# Fitting a minibinder to the strand and helix of an acetyltransferase domain

The binder covers a patch where an exposed strand of the target runs beside a helix rich in charged side chains. The target is an N-acetyltransferase domain-containing protein from the DPANN group, and the binder is a 63-residue minibinder.

Target sequence: MKNLILKKAEKKNFEKIAKIYADEFSKPPYNEPWTLEKAKYKISCFSKYCEIWEIVCEDMLVGFVVVNPNQFFPGTIAFGEEIAIKEEFQEKGIGTKVFKELFNIYKRRNFKWFTGIALTRAKALKLYKKIGFNIEKEEVLISKKLN

Starting binder: SFYKYKFDLPVNIKGKDYSFDVFEDDDGDFIVYIPTKSGDVYVIIDSDDFDITDEEIEKILEN

A model of the two together, with the target as the first chain:
């Protein structure tokens, strides 16, 4: 596999990141009704309070990660808001390598946990277990449909 | 620890000397740490062969 570059996202690439965001989360199993405009808005929001990482392979932006270092108790829990890798670059070990490096980055900054929420039917759940995520048993997501 | 320091990577670009830390993770992949003015860059190099050129590093430093 070619070398991977992981770096903080540059503002000039936010539209490219938003395109990947919209494309990947519009597909199964997510099937969310993303438009480029909604995705650009979401990335702009993330840029204000999250750390956005570019994933570069073969001189191409192939994916991104959004990490919220302040979702819970600041400086202790790095919350993985989003990860997306372009479909043509999936299942090549990129996600595994990126997560391992992110764990090291946030560990060196004295973070104690890297956490996130995964769709139970997503193929990525098996990856998360393989790389050492535990399934939390003390908390659940709760919801109320609003009319 | 996930990282073990392996060696320094000396690079000369346009007459300026650089030295970057190279680490090896527990899978044997090499990680080149490149601090730049626009932020830190991590180059993840496959476990089979340490292969990165001065030109690749120059591009990273210029961006």
């Amino acid at each position: 596999m070619k070398n991977l570059i992981l770096k903080k996202a540059e503002k000039k690439n936010f539209e490219k990141i938003a395109k990947i965001y919209a494309d990947e989360f519009s597909k199964p199993p997510y099937n969310e009704p993303w438009t480029l405009e909604k995705a650009k808005y979401k990335i702009s929001c993330f840029s204000k309070y999250c750390e956005i990482w570019e994933i570069v392979c073969e001189d191409m932006l192939v994916g991104f990660v959004v990490v919220n270092p302040n979702q819970f108790f600041p400086g202790t829990i790095a919350f993985g808001e989003e990860i997306a890798i372009k479909e043509e670059f999936q299942e090549k070990g990129i996600g595994t390598k990126v997560f391992k490096e992110l764990f090291n980055i946030y560990k060196r900054r004295n973070f104690k946990w890297f956490t996130g929420i995964a769709l139970t039917r997503a193929k990525a759940l098996k990856l998360y277990k393989k790389i050492g995520f535990n399934i939390e048993k003390e908390e659940v997501l709760i919801s109320k449909k609003l009319n | 620890s996930f990282y073990k320091y392996k060696f320094d990577l000396p690079v000369n670009i346009k007459g300026k000397d650089y030295s970057f830390d190279v680490f090896e993770d527990d899978d044997g992949d090499f990680i080149v740490y490149i601090p730049t003015k626009s932020g830190d860059v991590y180059v993840i190099i496959d476990s089979d062969d340490f292969d990165i050129t001065d030109e690749e590093i120059e591009k990273i430093l210029e961006n």

Each round changes the parent sequence, meaning the best design so far, and is judged against it. All structures and binding outcomes here are predicted by computation, not measured.

## The central sheet

Problem: In the binder's third strand, Ile31 only grazes target Glu101. What comes of changing Ile31 to Asn?

Solution: The variant scores below the parent sequence, with no reliable placement on the target. This position may need a hydrophobic side chain to support the sheet.

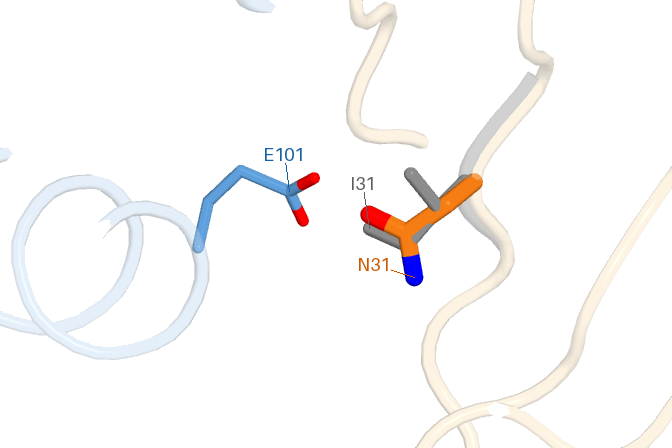
Ile31 to Asn beside target Glu101, with the old side chain gray, the new one orange and the target blue. Only one of the repeated predictions is pictured each time, with dashes for its possible hydrogen bonds; the text counts only contacts that most of the models share.

Problem: Binder Ile45, in the fourth strand, rests against target Asn3. Does Ile45 to Val matter?

Solution: The two score about level, so Ile45 stays. Valine still reaches Asn3, suggesting that the extra carbon adds little.

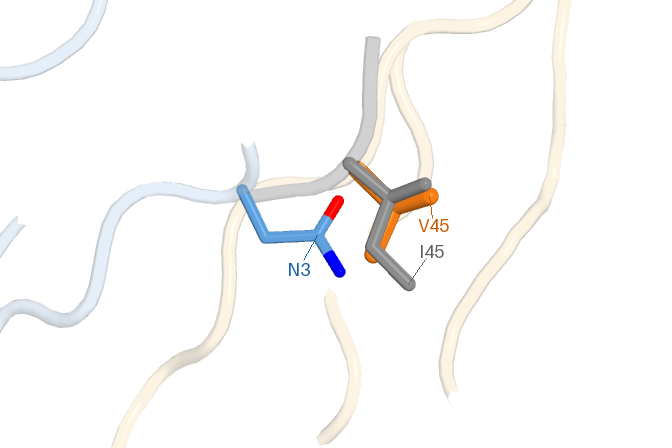
Ile45 to Val beside target Asn3.

Problem: Binder Ser1 brushes target Lys107. In the fourth strand, Tyr42 pairs its backbone with target Leu6 and contacts Trp53, Glu101 and Ile105, while Ile44 pairs with target Leu4 and contacts Leu4, Lys97 and Glu101. How do Ser1 to Tyr, Tyr42 to Phe and Ile44 to Met fare together?

Solution: They score below the parent sequence, and the binding arrangement becomes uncertain. Losing a hydroxyl or a strand-favoring branched side chain could hurt, but no change is isolated.

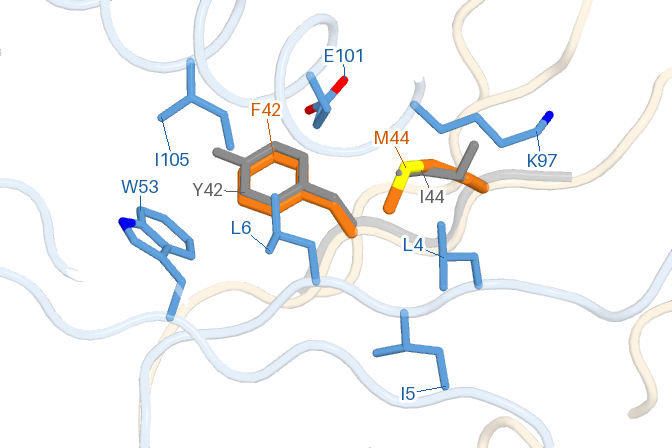
Tyr42 to Phe and Ile44 to Met, with target Leu4, Leu6, Trp53, Lys97, Glu101 and Ile105.

Problem: Binder Asp25, in the second strand, has no lasting contact with the target. What does Asp25 to Asn do?

Solution: It scores above the parent sequence and is carried forward. Asn25 makes no stable contact either, though binder Ile31 now settles against target Glu101. Removing a charge from an acidic stretch may ease repulsion within the binder.

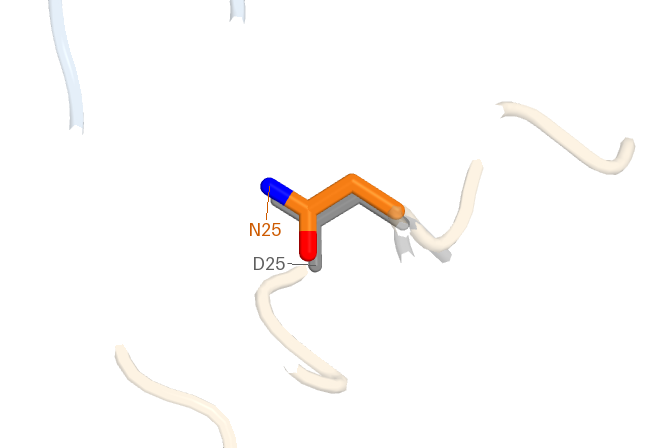
Asp25 to Asn, with no target residue near enough to show.

## The binder's N-terminus and the target helix

Problem: Tyr3, in the binder's first strand, hydrogen bonds to target Glu101 and lies against it, Asn104 and Arg108. What follows from Tyr3 to Arg?

Solution: Arginine scores above tyrosine and joins the parent sequence. It forms a salt bridge with Glu101 and still touches Asn104. Binder Phe2 gains contact with target Asn104 and Lys107, while binder Ile44 loses Glu101. The new charge pair probably outweighs the nearby positive charge of Arg108.

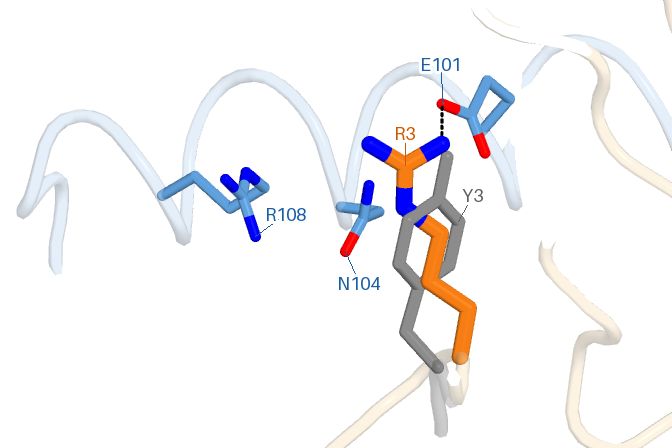
Tyr3 to Arg among target Glu101, Asn104 and Arg108.

Problem: Binder Phe2 touches target Asn104 and Lys107, Tyr42 pairs with target Leu6 beside Trp53, and loop residue Asp46 forms a salt bridge with target Lys97. What about Phe2 to Met, Tyr42 to Trp and Asp46 to Met?

Solution: This set scores far below the parent sequence. The binder shifts: Val43 takes over the pairing with target Leu6, Trp42 lies on target Ile5 and Lys7, Met46 meets target Asn3, and Met2 only skims Lys107. The salt bridges from binder positions 3 and 46 disappear. Tryptophan's bulk may push the strand out of register, though the other changes could contribute.

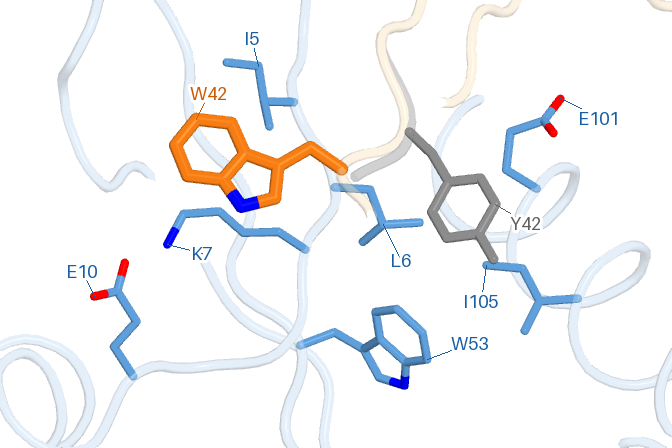
Tyr42 to Trp, with target Ile5, Leu6, Lys7, Trp53, Glu101 and Ile105.

Problem: At the binder's tip, Ser1 lightly touches target Lys107. How does Ser1 to Arg compare?

Solution: It scores far below the parent sequence. Arg1 finds no stable partner. Repulsion from Lys107 is possible, but the contacts do not explain so large a drop.

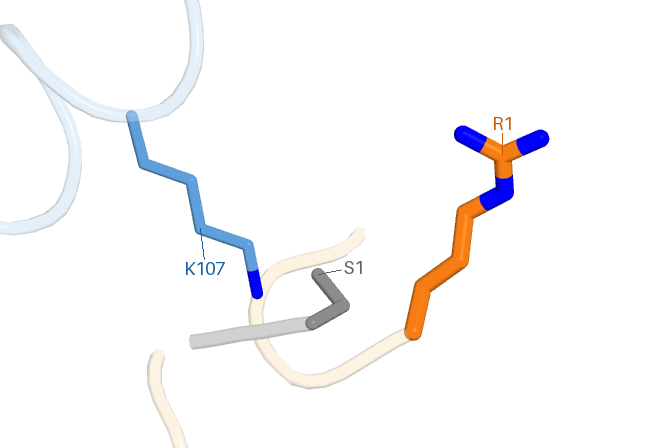
Ser1 to Arg near target Lys107.

## The rim of the interface

Problem: Binder loop residue Asp51 makes a backbone hydrogen bond with target Asn3. What is the effect of Asp51 to Asn?

Solution: The result is about even, and the parent sequence stands. The bond persists, presumably because it does not depend on side-chain charge.

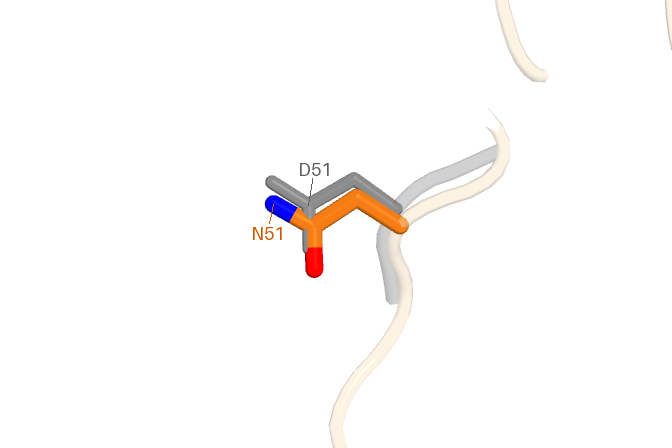
Asp51 to Asn, with no target residue drawn.

Problem: Binder Tyr33, in the third strand, and loop residue Asp49 lack stable target contacts, while Asp51 bonds to target Asn3. What happens with Tyr33 to Glu, Asp49 to Gly and Asp51 to Asn?

Solution: The combination scores above the parent sequence, and all three changes are kept. Glu33 forms a salt bridge with target Arg108, Gly49 has no regular partner, and Asn51 retains its bond. Binder Arg3 also nestles against target Glu101. The new salt bridge is a plausible cause, but Glu33 is not tested alone.

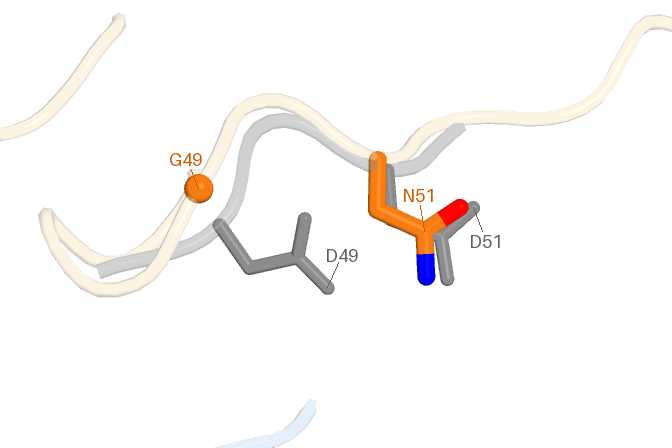
Asp51 to Asn and Asp49 to Gly, with no target residue drawn.

Problem: Binder Phe2 leans on target Lys107, while strand residues Pro10 and Phe30 have no consistent target contact. Where do Phe2 to Leu, Pro10 to Lys and Phe30 to Tyr land?

Solution: They roughly tie with the parent sequence and are not kept. Leu2 appears to stand in for phenylalanine at Lys107, and Lys10 and Tyr30 find no target partner. A new salt bridge from binder Asp26 to target Lys100 brings no evident net gain.

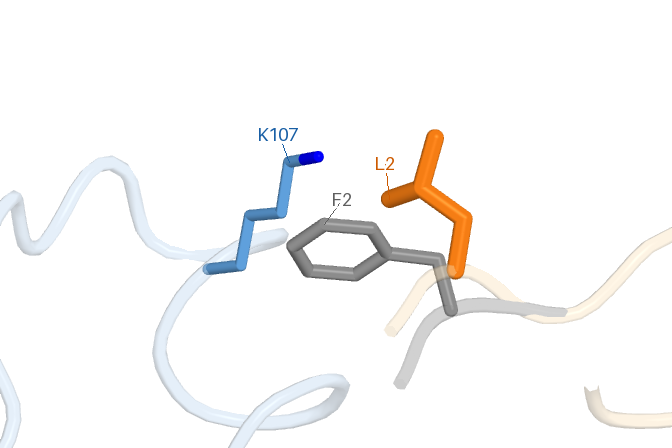
Phe2 to Leu beside target Lys107.

## Where the sheet faces the helix

Problem: Binder Ile31 contacts target Glu101, Tyr42 engages target Leu6, Trp53, Glu101 and Ile105, and Asp46 touches target Met1 and pairs with Lys97. What results from Ile31 to Val, Tyr42 to Lys and Asp46 to Asn?

Solution: The variant scores far below the parent sequence and cannot be placed with confidence. Giving up both an aromatic ring and a salt bridge is probably costly, though the individual effects cannot be separated.

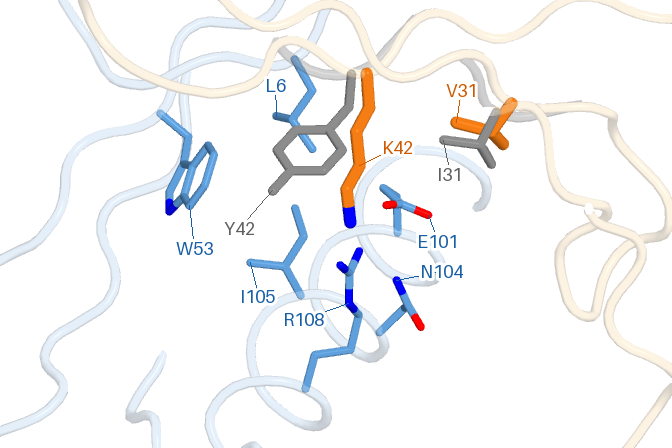
Tyr42 to Lys and Ile31 to Val, laid onto the parent sequence's pose, with target Leu6, Trp53, Glu101 and Ile105.

Problem: Binder Ile31 sits against target Glu101. What does Ile31 to Phe do alone?

Solution: Phenylalanine scores far below isoleucine, and no dependable complex emerges. Since polar asparagine also loses ground, the site seems to need isoleucine's shape as well as its hydrophobicity.

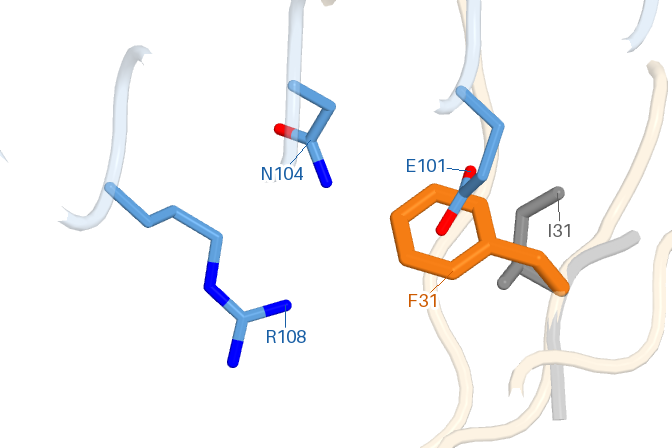
Ile31 to Phe near target Glu101, Asn104 and Arg108.

Problem: Asp29, in the binder's third strand, forms a salt bridge with target Lys97. How does Asp29 to Thr fare?

Solution: It scores far below the parent sequence. Thr29 hardly reaches Lys97, and packing is lost between binder Arg3 and target Glu101, and between binder Asp27 and target Lys100. The charge pair likely helps seat the binder along the helix.

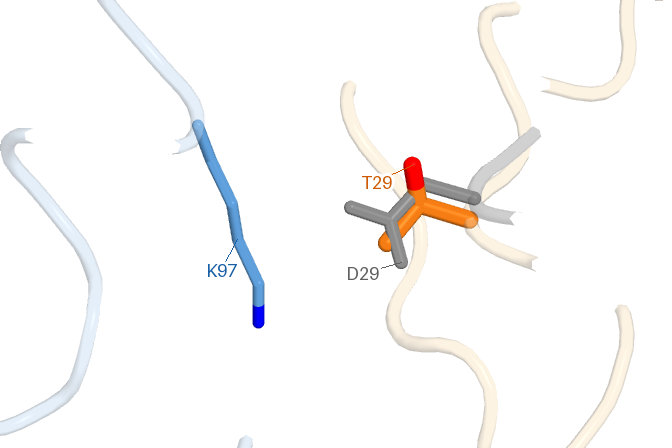
Asp29 to Thr beside target Lys97.

Problem: Binder loop residue Asp27 lies against target Lys100 and pairs with its charge. What about Asp27 to Tyr?

Solution: Tyrosine scores below aspartate. It spreads over target Thr96, Lys97 and Lys100, but the salt bridge is gone, and binder Arg3 fits less closely against target Glu101. Broader contact apparently cannot replace charge here.

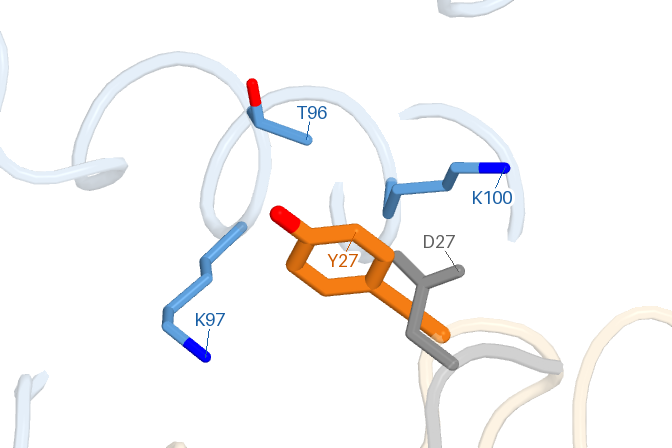
Asp27 to Tyr with target Thr96, Lys97 and Lys100.

## The N-terminal loop and first strand

Problem: Binder Phe2 rests on target Lys107. What happens with Phe2 to Leu by itself?

Solution: It scores on a par with the parent sequence, so Phe2 stays. Leu2 touches target Phe103 and Asn104 instead, apparently an even trade.

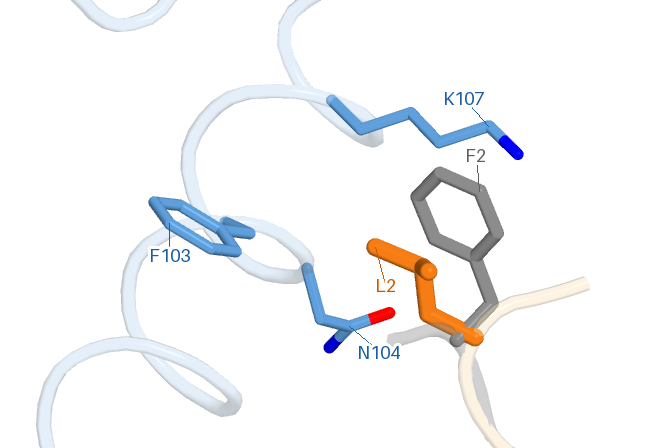
Phe2 to Leu with target Phe103, Asn104 and Lys107.

Problem: Pro10, in the binder's first strand, makes no persistent target contact. Does Pro10 to Lys alone make a difference?

Solution: The outcome is essentially unchanged, and Pro10 remains. Binder Glu56 gains a hydrogen bond to target Asn3, but Lys10 stays out of the interface, which may explain the tolerance.

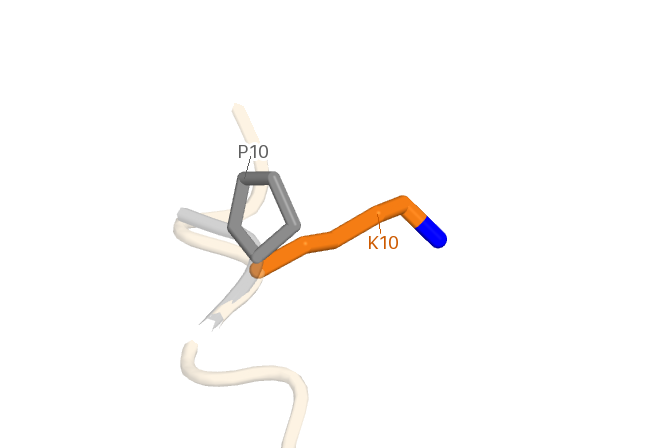
Pro10 to Lys, with no target residue near enough to show.

## The whole interface

The best design carries Tyr3 to Arg, Asp25 to Asn, Tyr33 to Glu, Asp49 to Gly and Asp51 to Asn. It scores far above the starting binder, and its interface is predicted with confidence.

Final binder: SFRKYKFDLPVNIKGKDYSFDVFENDDGDFIVEIPTKSGDVYVIIDSDGFNITDEEIEKILEN

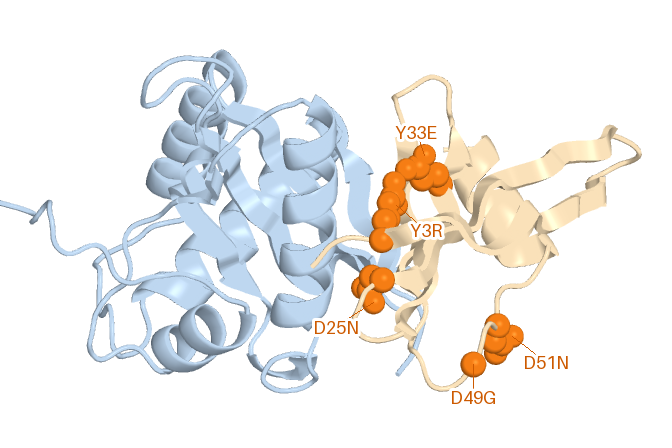
The final complex, with the target pale blue, the binder pale orange and side chains that differ from the start as orange spheres.

The predictions favor a binder strand that pairs with target Leu4 and Leu6 through Ile44 and Tyr42, with the tyrosine against target Trp53 and Ile105. Every replacement of Tyr42 scores lower, though always alongside other changes. Nearby, binder position 31 prefers isoleucine to a polar or aromatic residue.

Along the target helix, they favor complementary charges: binder Asp29 for Lys97, Asp27 for Lys100 and Arg3 for Glu101. Binder Glu33 and Asp46 fit the same pattern, with less direct evidence. Away from the contacts, neutral Asn25 is preferred to aspartate.

Binder positions 2, 10, 45 and 51 tolerate some variation. For predicted binding, the things to avoid are removing the acids at positions 27 and 29, crowding position 31, shifting the strand pairing and placing arginine at position 1.